Q: The target is the protein costars from Dictyostelium discoideum.

Target sequence: MDVDHEVKELVKFIKKLGTKGADGKYSVKYGVLFNDDDVANFFEALVGTLKAAKKRGIITFQGEILLQRVHDNVDVILLKDE

Starting antibody Fv, numbered sequentially along each chain: VH: QVQLVQSGAEVKKPGASVKVSCKASGYTFTEYLINWVRQAPGQGLEWMGWILPSEGKTDYAQKVQGRVTMTADTSTSTAYMDLRSLRSDDTAVYYCARTLFEGNTAKIDVWGQGTTVTVSS VL: DIVMTQTPLSLSVTPGQPASISCKSSQSLVVGRGKILLYWYLQKPGQPPQLLIYELSNRYSGVPDRFSGSGSGTDFTLKISRVEAEDVGIYYCMQDMNLPPTFGQGTKVEIK

Predicted starting complex, target first:
Amino acid sequence: MDVDHEVKELVKFIKKLGTKGADGKYSVKYGVLFNDDDVANFFEALVGTLKAAKKRGIITFQGEILLQRVHDNVDVILLKDE
Amino acid sequence: QVQLVQSGAEVKKPGASVKVSCKASGYTFTEYLINWVRQAPGQGLEWMGWILPSEGKTDYAQKVQGRVTMTADTSTSTAYMDLRSLRSDDTAVYYCARTLFEGNTAKIDVWGQGTTVTVSS
Amino acid sequence: DIVMTQTPLSLSVTPGQPASISCKSSQSLVVGRGKILLYWYLQKPGQPPQLLIYELSNRYSGVPDRFSGSGSGTDFTLKISRVEAEDVGIYYCMQDMNLPPTFGQGTKVEIK
Repeated sequence: MDVDHEVKELVKFIKKLGTKGADGKYSVKYGVLFNDDDVANFFEALVGTLKAAKKRGIITFQGEILLQRVHDNVDVILLKDE
Repeated sequence: QVQLVQSGAEVKKPGASVKVSCKASGYTFTEYLINWVRQAPGQGLEWMGWILPSEGKTDYAQKVQGRVTMTADTSTSTAYMDLRSLRSDDTAVYYCARTLFEGNTAKIDVWGQGTTVTVSS
Repeated sequence: DIVMTQTPLSLSVTPGQPASISCKSSQSLVVGRGKILLYWYLQKPGQPPQLLIYELSNRYSGVPDRFSGSGSGTDFTLKISRVEAEDVGIYYCMQDMNLPPTFGQGTKVEIK
């Protein structure tokens, strides 16, 4: 799986599943992403894709890693719509 | 080779505290949970809690809530479990164990050798 | 808490013969897409537990193919196709669907 392709698809999922806040940025809870059936089908390693997207400045979230159950309520925020 | 190495056996009196260490090697310590699980003599396994070392975030089993503190020192890749107000029924072997997150799977895969804590009245 | 109930609690097996261990959960362990958060561990004498099977039926790295896991949402089975001397110990099922993770009471497997 191409990480560039995965990151592009991640952006689409964040916009689909999240909401646009008062600051104009899409945001979605990690638990909502992880538990979505289409997200589960698409990403072999969602945590790895999220880390890569954060490193590239495309998204942000508090902390270094997002783990199921531990971080379900952490916001994943879209920084670049590319 | 992923490895968890624990501190040595402890003998304590009721009312005392014990602090067990768990030193990790062979993987990125901050990215995975460290669980603590105990086993009383001749009994099964009982989960006590976990810590995420990067954040210090913890979750404790209800039975030990209020008596346990789990910490981590990321500079030494070492997790700690501090159990206070010891009772004789805290006599057990205490294990640390890593949760491996790999793809969309999670599994407790690597265990320390265990630390025997004996609380005798 | 999800209660995990194992049967039998003790099992004596002739070397080379199959063994089967049952585990039942007090509620379904199924999450999205049919994933089942059921795990099997072996604790050999004097050793910490070691992972055998994760998420129902996946063998952990280095686990021989004589071990297999199967089941439904609440009824699970670990099978050992041909028991060897190194398989002696106590087998535990575990669920990791809800906190706290909980273990069955264990099944002691001995060679007769």

A: All structures and outcomes here are computed predictions, not laboratory measurements.

Q: What does heavy S54I, in CDR-H2, do?

A: It gives a predicted gain and becomes the current lead. The starting design has no reliable pose, whereas this variant settles with heavy Ile54 grazing target Glu64 and Ile65. A branched hydrocarbon may suit that spot better than a small hydroxyl.

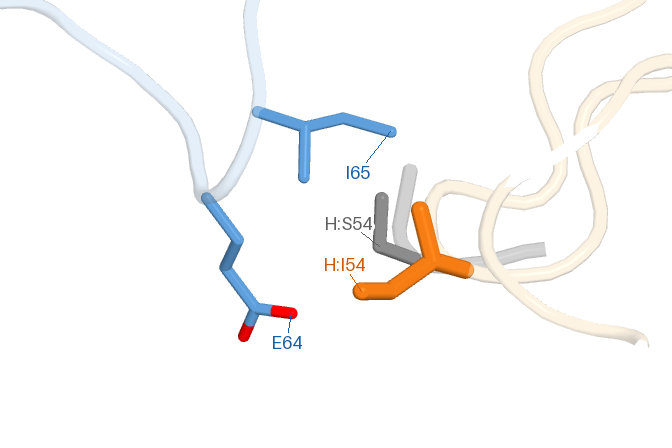
Heavy S54I beside target Glu64 and Ile65, with the old side chain gray, the new one orange and target residues blue. Throughout, dashed lines are the polar contacts of just the one model drawn; the discussion ignores those that don't recur across predictions.

Q: And heavy I54H at the same position?

A: This variant is expected to be a much weaker binder. The light contacts with target Glu64 and Ile65 give way to an uncertain pose, perhaps because a polar ring fits poorly there. Heavy Ile54 stays.

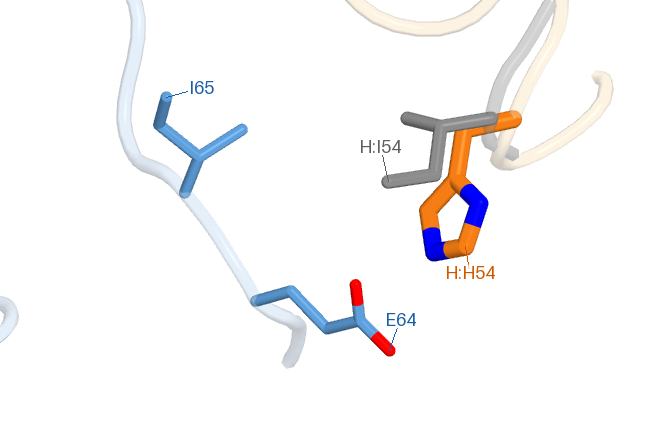
Heavy I54H with target Glu64 and Ile65.

Q: How does light K35I, in CDR-L1, fare?

A: The prediction is essentially unchanged, so the edit is not kept. Neither side chain makes a lasting target contact. Elsewhere, heavy Asn104 gains a hydrogen bond to the backbone of target Glu44, while light Arg33 loses its packing against target Asp37.

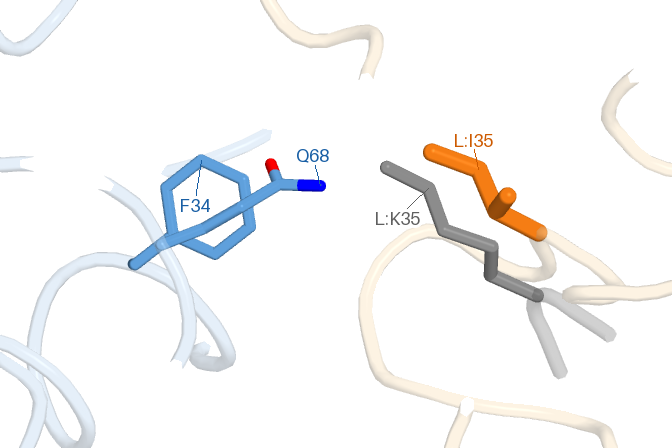
Light K35I with target Phe34 and Gln68.

Q: What about heavy E31D, in CDR-H1?

A: It probably comes out behind in the prediction and is set aside. Heavy Glu31 brushes target Ile65 and Leu67, while the shorter aspartate rests against Ile65. Other heavy-chain contacts appear, but light Arg33 loses a backbone hydrogen bond to target Asp37 and its packing with target Ala40, which may outweigh them.

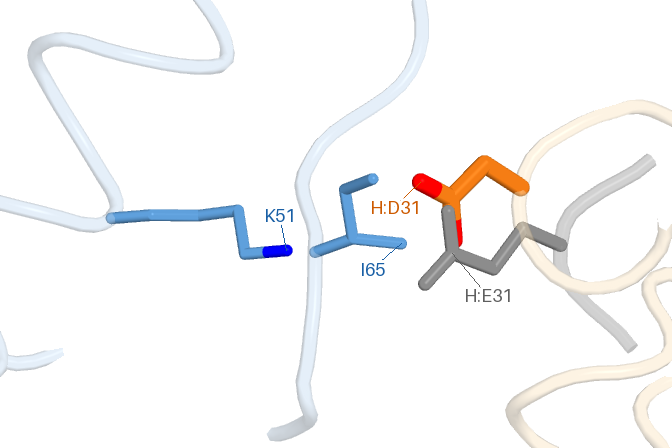
Heavy E31D with target Lys51 and Ile65.

Q: What happens with heavy W50R, in CDR-H2?

A: It comes out about level, and the current lead stands. Tryptophan lies against target Val70, whereas arginine hydrogen-bonds to the backbone of target Arg69. Heavy Asn104 gains hydrogen bonds while heavy Lys57 and light Asp96 lose them, so the changes may cancel.

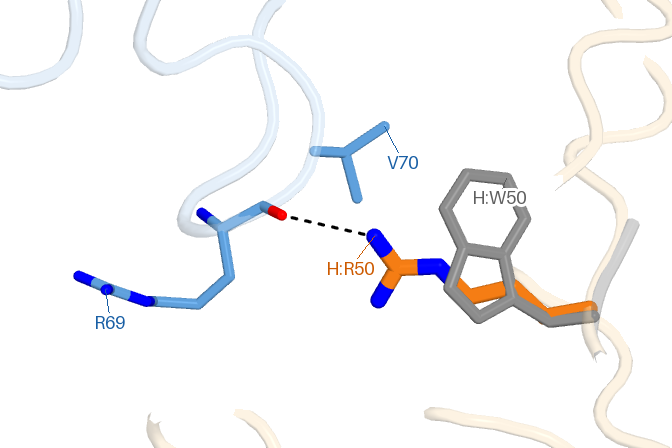
Heavy W50R with target Arg69 and Val70.

Q: And heavy I54W?

A: That is a large predicted loss. Isoleucine lightly touches target Glu64 and Ile65, but tryptophan leaves no dependable pose. Together with the histidine result, this suggests that rings fit poorly here and that hydrophobicity alone is not enough.

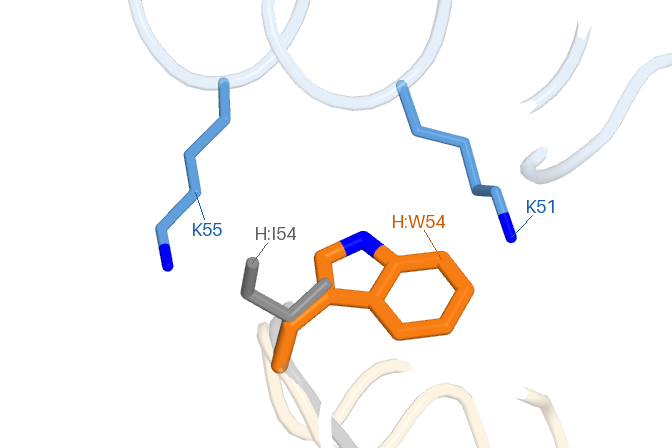
Heavy I54W, with the old binder laid onto the new pose, and target Lys51 and Lys55.

Q: What does light V31D, in CDR-L1, do?

A: It is predicted to stabilize the complex greatly, and it joins heavy S54I in the current lead. Valine has no consistent target contact, and aspartate only skims target Asn35. The larger change is in CDR-H3, where heavy Asn104 gains hydrogen bonds to the backbone of target Phe43, Glu44 and Leu46. Meanwhile, light Arg33 lets go of target Asp37. The benefit may therefore be indirect, with the acidic side chain helping the loops seat differently.

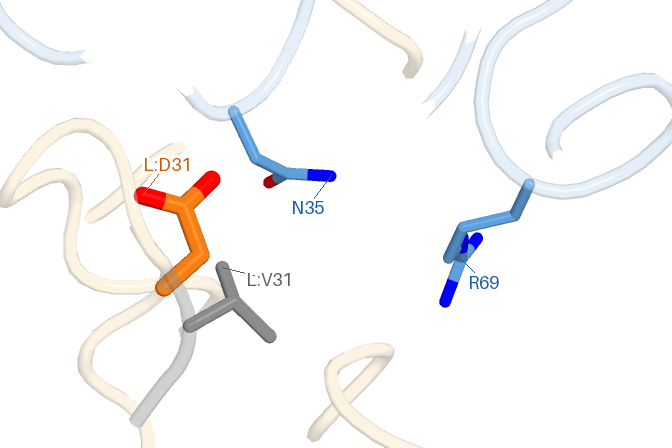
Light V31D with target Asn35 and Arg69.

Q: How about light G32L, next door?

A: It falls far behind in the prediction. Glycine sits at the edge of target Asn35 and Asp37, and leucine presses against Asn35. However, heavy Leu52 and Ile54 lose target Ile65, and heavy Asn104 loses its bond to target Phe43. Added bulk may shift the whole binder, or the loop may need glycine's flexibility.

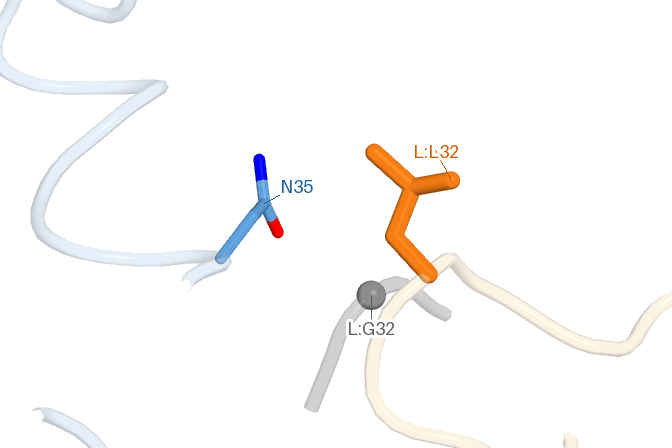
Light G32L with target Asn35.

Q: What comes of heavy E31Y?

A: There is no clear predicted change, so heavy Glu31 stays. Where glutamate grazes target Ile65 and Leu67, tyrosine packs against target Glu64 and Ile65 and hydrogen-bonds to Glu64. Heavy Ile54 loses its own packing with Ile65, so one contact may simply replace another.

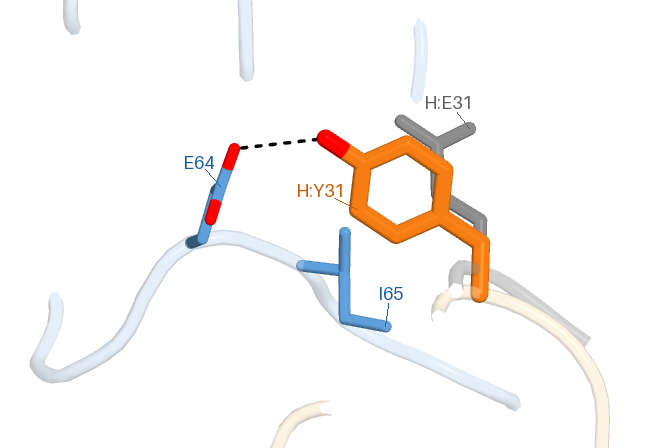
Heavy E31Y with target Glu64 and Ile65.

Q: And light K35R?

A: It is predicted to destabilize the complex severely. Lysine has no steady partner on the target. Arginine reaches target Phe34 and hydrogen-bonds to target Gln68, but it also brings positive charge near target Arg69. Heavy Asn104 loses its contacts with target Phe34, Phe43 and Glu44. Both repulsion and displacement of that asparagine are plausible causes.

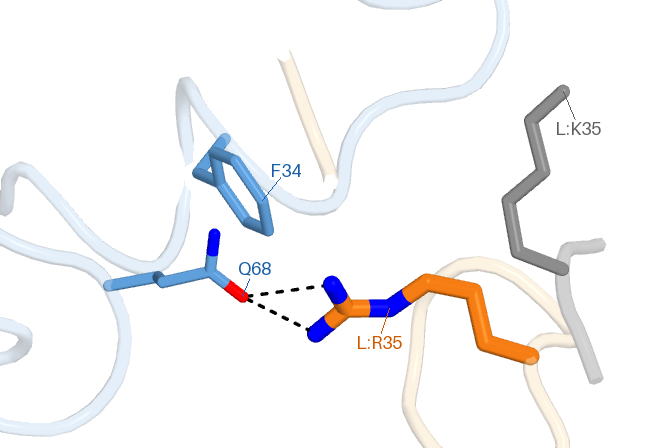
Light K35R with target Phe34 and Gln68.

Q: How does heavy F101M, in CDR-H3, compare?

A: This variant is expected to be a weaker binder. Phenylalanine covers target Leu67 and Gln68, while methionine keeps only Leu67, and heavy Ala106 also loses Gln68. Despite some new packing nearby, a broad, rigid ring seems to support this loop better than a flexible chain.

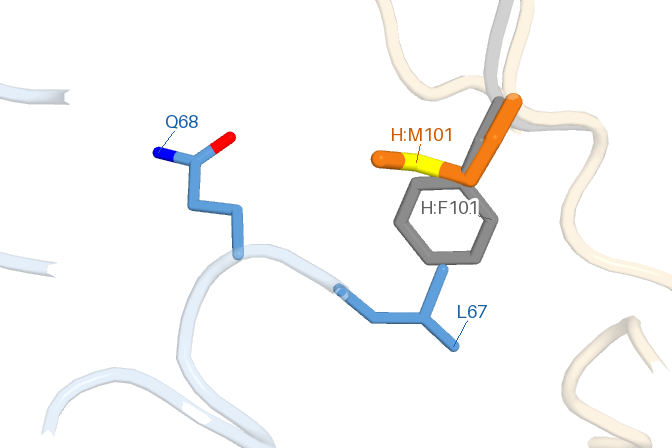
Heavy F101M with target Leu67 and Gln68.

Q: What about light R33I, in CDR-L1?

A: A large predicted loss follows. Arginine stretches across target Phe34, Asn35 and Ala40, but isoleucine reaches only Asn35, so length probably matters. Heavy Leu52 and Ile54 also come away from target Ile65, and heavy Asn104 loses its bond to target Phe43.

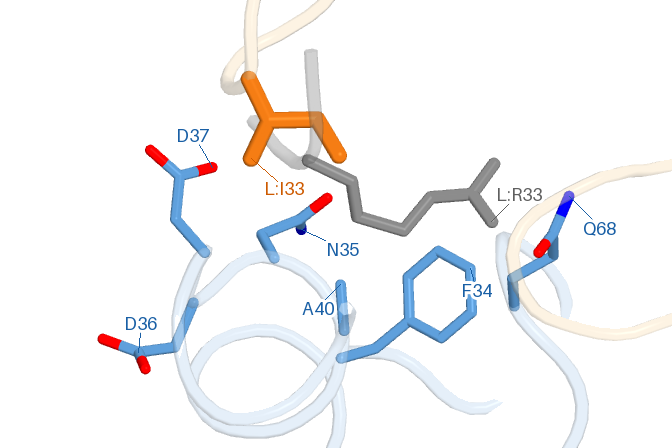
Light R33I with target Phe34, Asn35, Asp36, Asp37, Ala40 and Gln68.

Q: What does heavy N104Y, in CDR-H3, do?

A: The prediction puts it far behind the current lead. Asparagine rests on target Phe34 and hydrogen-bonds to the backbone of target Phe43, Glu44 and Leu46. Tyrosine packs against target Phe34, Ala40 and Leu46 and bonds to the backbone of target Val39 instead. The extra packing apparently cannot replace a compact amide that both donates and accepts hydrogen bonds.

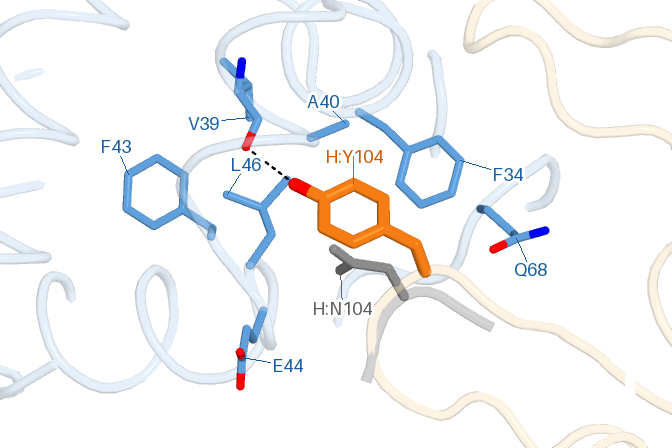
Heavy N104Y with target Phe34, Val39, Ala40, Phe43, Glu44 and Leu46.

Q: And heavy I54L?

A: It comes out slightly ahead in the prediction and becomes the current lead. Both side chains pack against target Glu64 and Ile65, so the contacts do not explain the difference.

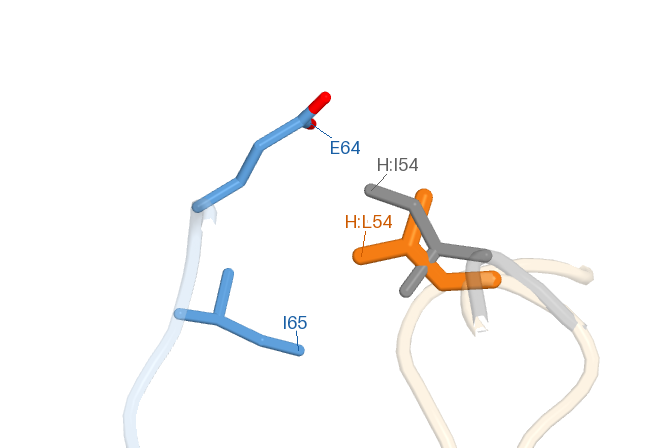
Heavy I54L with target Glu64 and Ile65.

Q: Which design is best overall?

A: The one carrying heavy S54L and light V31D relative to the start. It is expected to be a much stronger binder than the starting design, with moderate confidence in its modelled interface.

Its sequence: VH: QVQLVQSGAEVKKPGASVKVSCKASGYTFTEYLINWVRQAPGQGLEWMGWILPLEGKTDYAQKVQGRVTMTADTSTSTAYMDLRSLRSDDTAVYYCARTLFEGNTAKIDVWGQGTTVTVSS VL: DIVMTQTPLSLSVTPGQPASISCKSSQSLVDGRGKILLYWYLQKPGQPPQLLIYELSNRYSGVPDRFSGSGSGTDFTLKISRVEAEDVGIYYCMQDMNLPPTFGQGTKVEIK

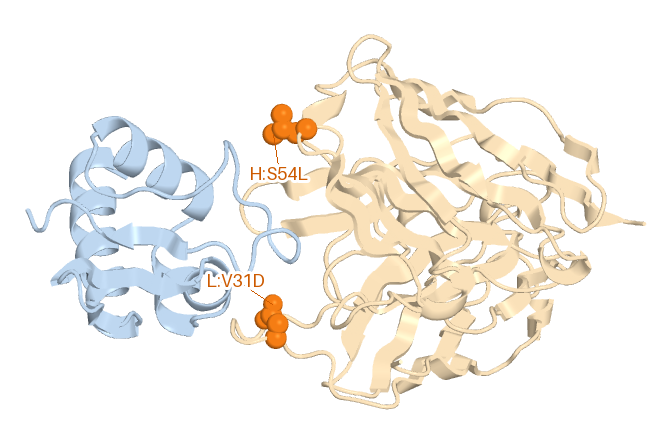
The final complex, with the target pale blue, the binder pale orange and side chains that differ from the start as orange spheres.

Q: What does this target want from a binder?

A: The predictions favor holding two patches. On the target loop from Glu64 to His71, they favor a branched aliphatic side chain at heavy position 54, against Glu64 and Ile65, and an aromatic ring at heavy position 101, over Leu67 and Gln68. In the best design, heavy Leu33, Trp50 and Lys57 also meet target Val70, heavy Glu55 hydrogen-bonds to target His71, and light Asp96 forms a salt bridge with target Arg69.

Around target Phe34 to Leu46, they favor the small amide of heavy Asn104 for bonding to the backbone, along with aspartate, glycine and a long arginine at light positions 31, 32 and 33.

They disfavor rings at heavy position 54, bulk at light 32 or heavy 104, and arginine at light 35. New contacts alone are a poor guide: a salt bridge from heavy Glu31 to target Lys51 appears in several variants with large predicted losses, each of which also disrupts the hydrogen bonds made by heavy Asn104.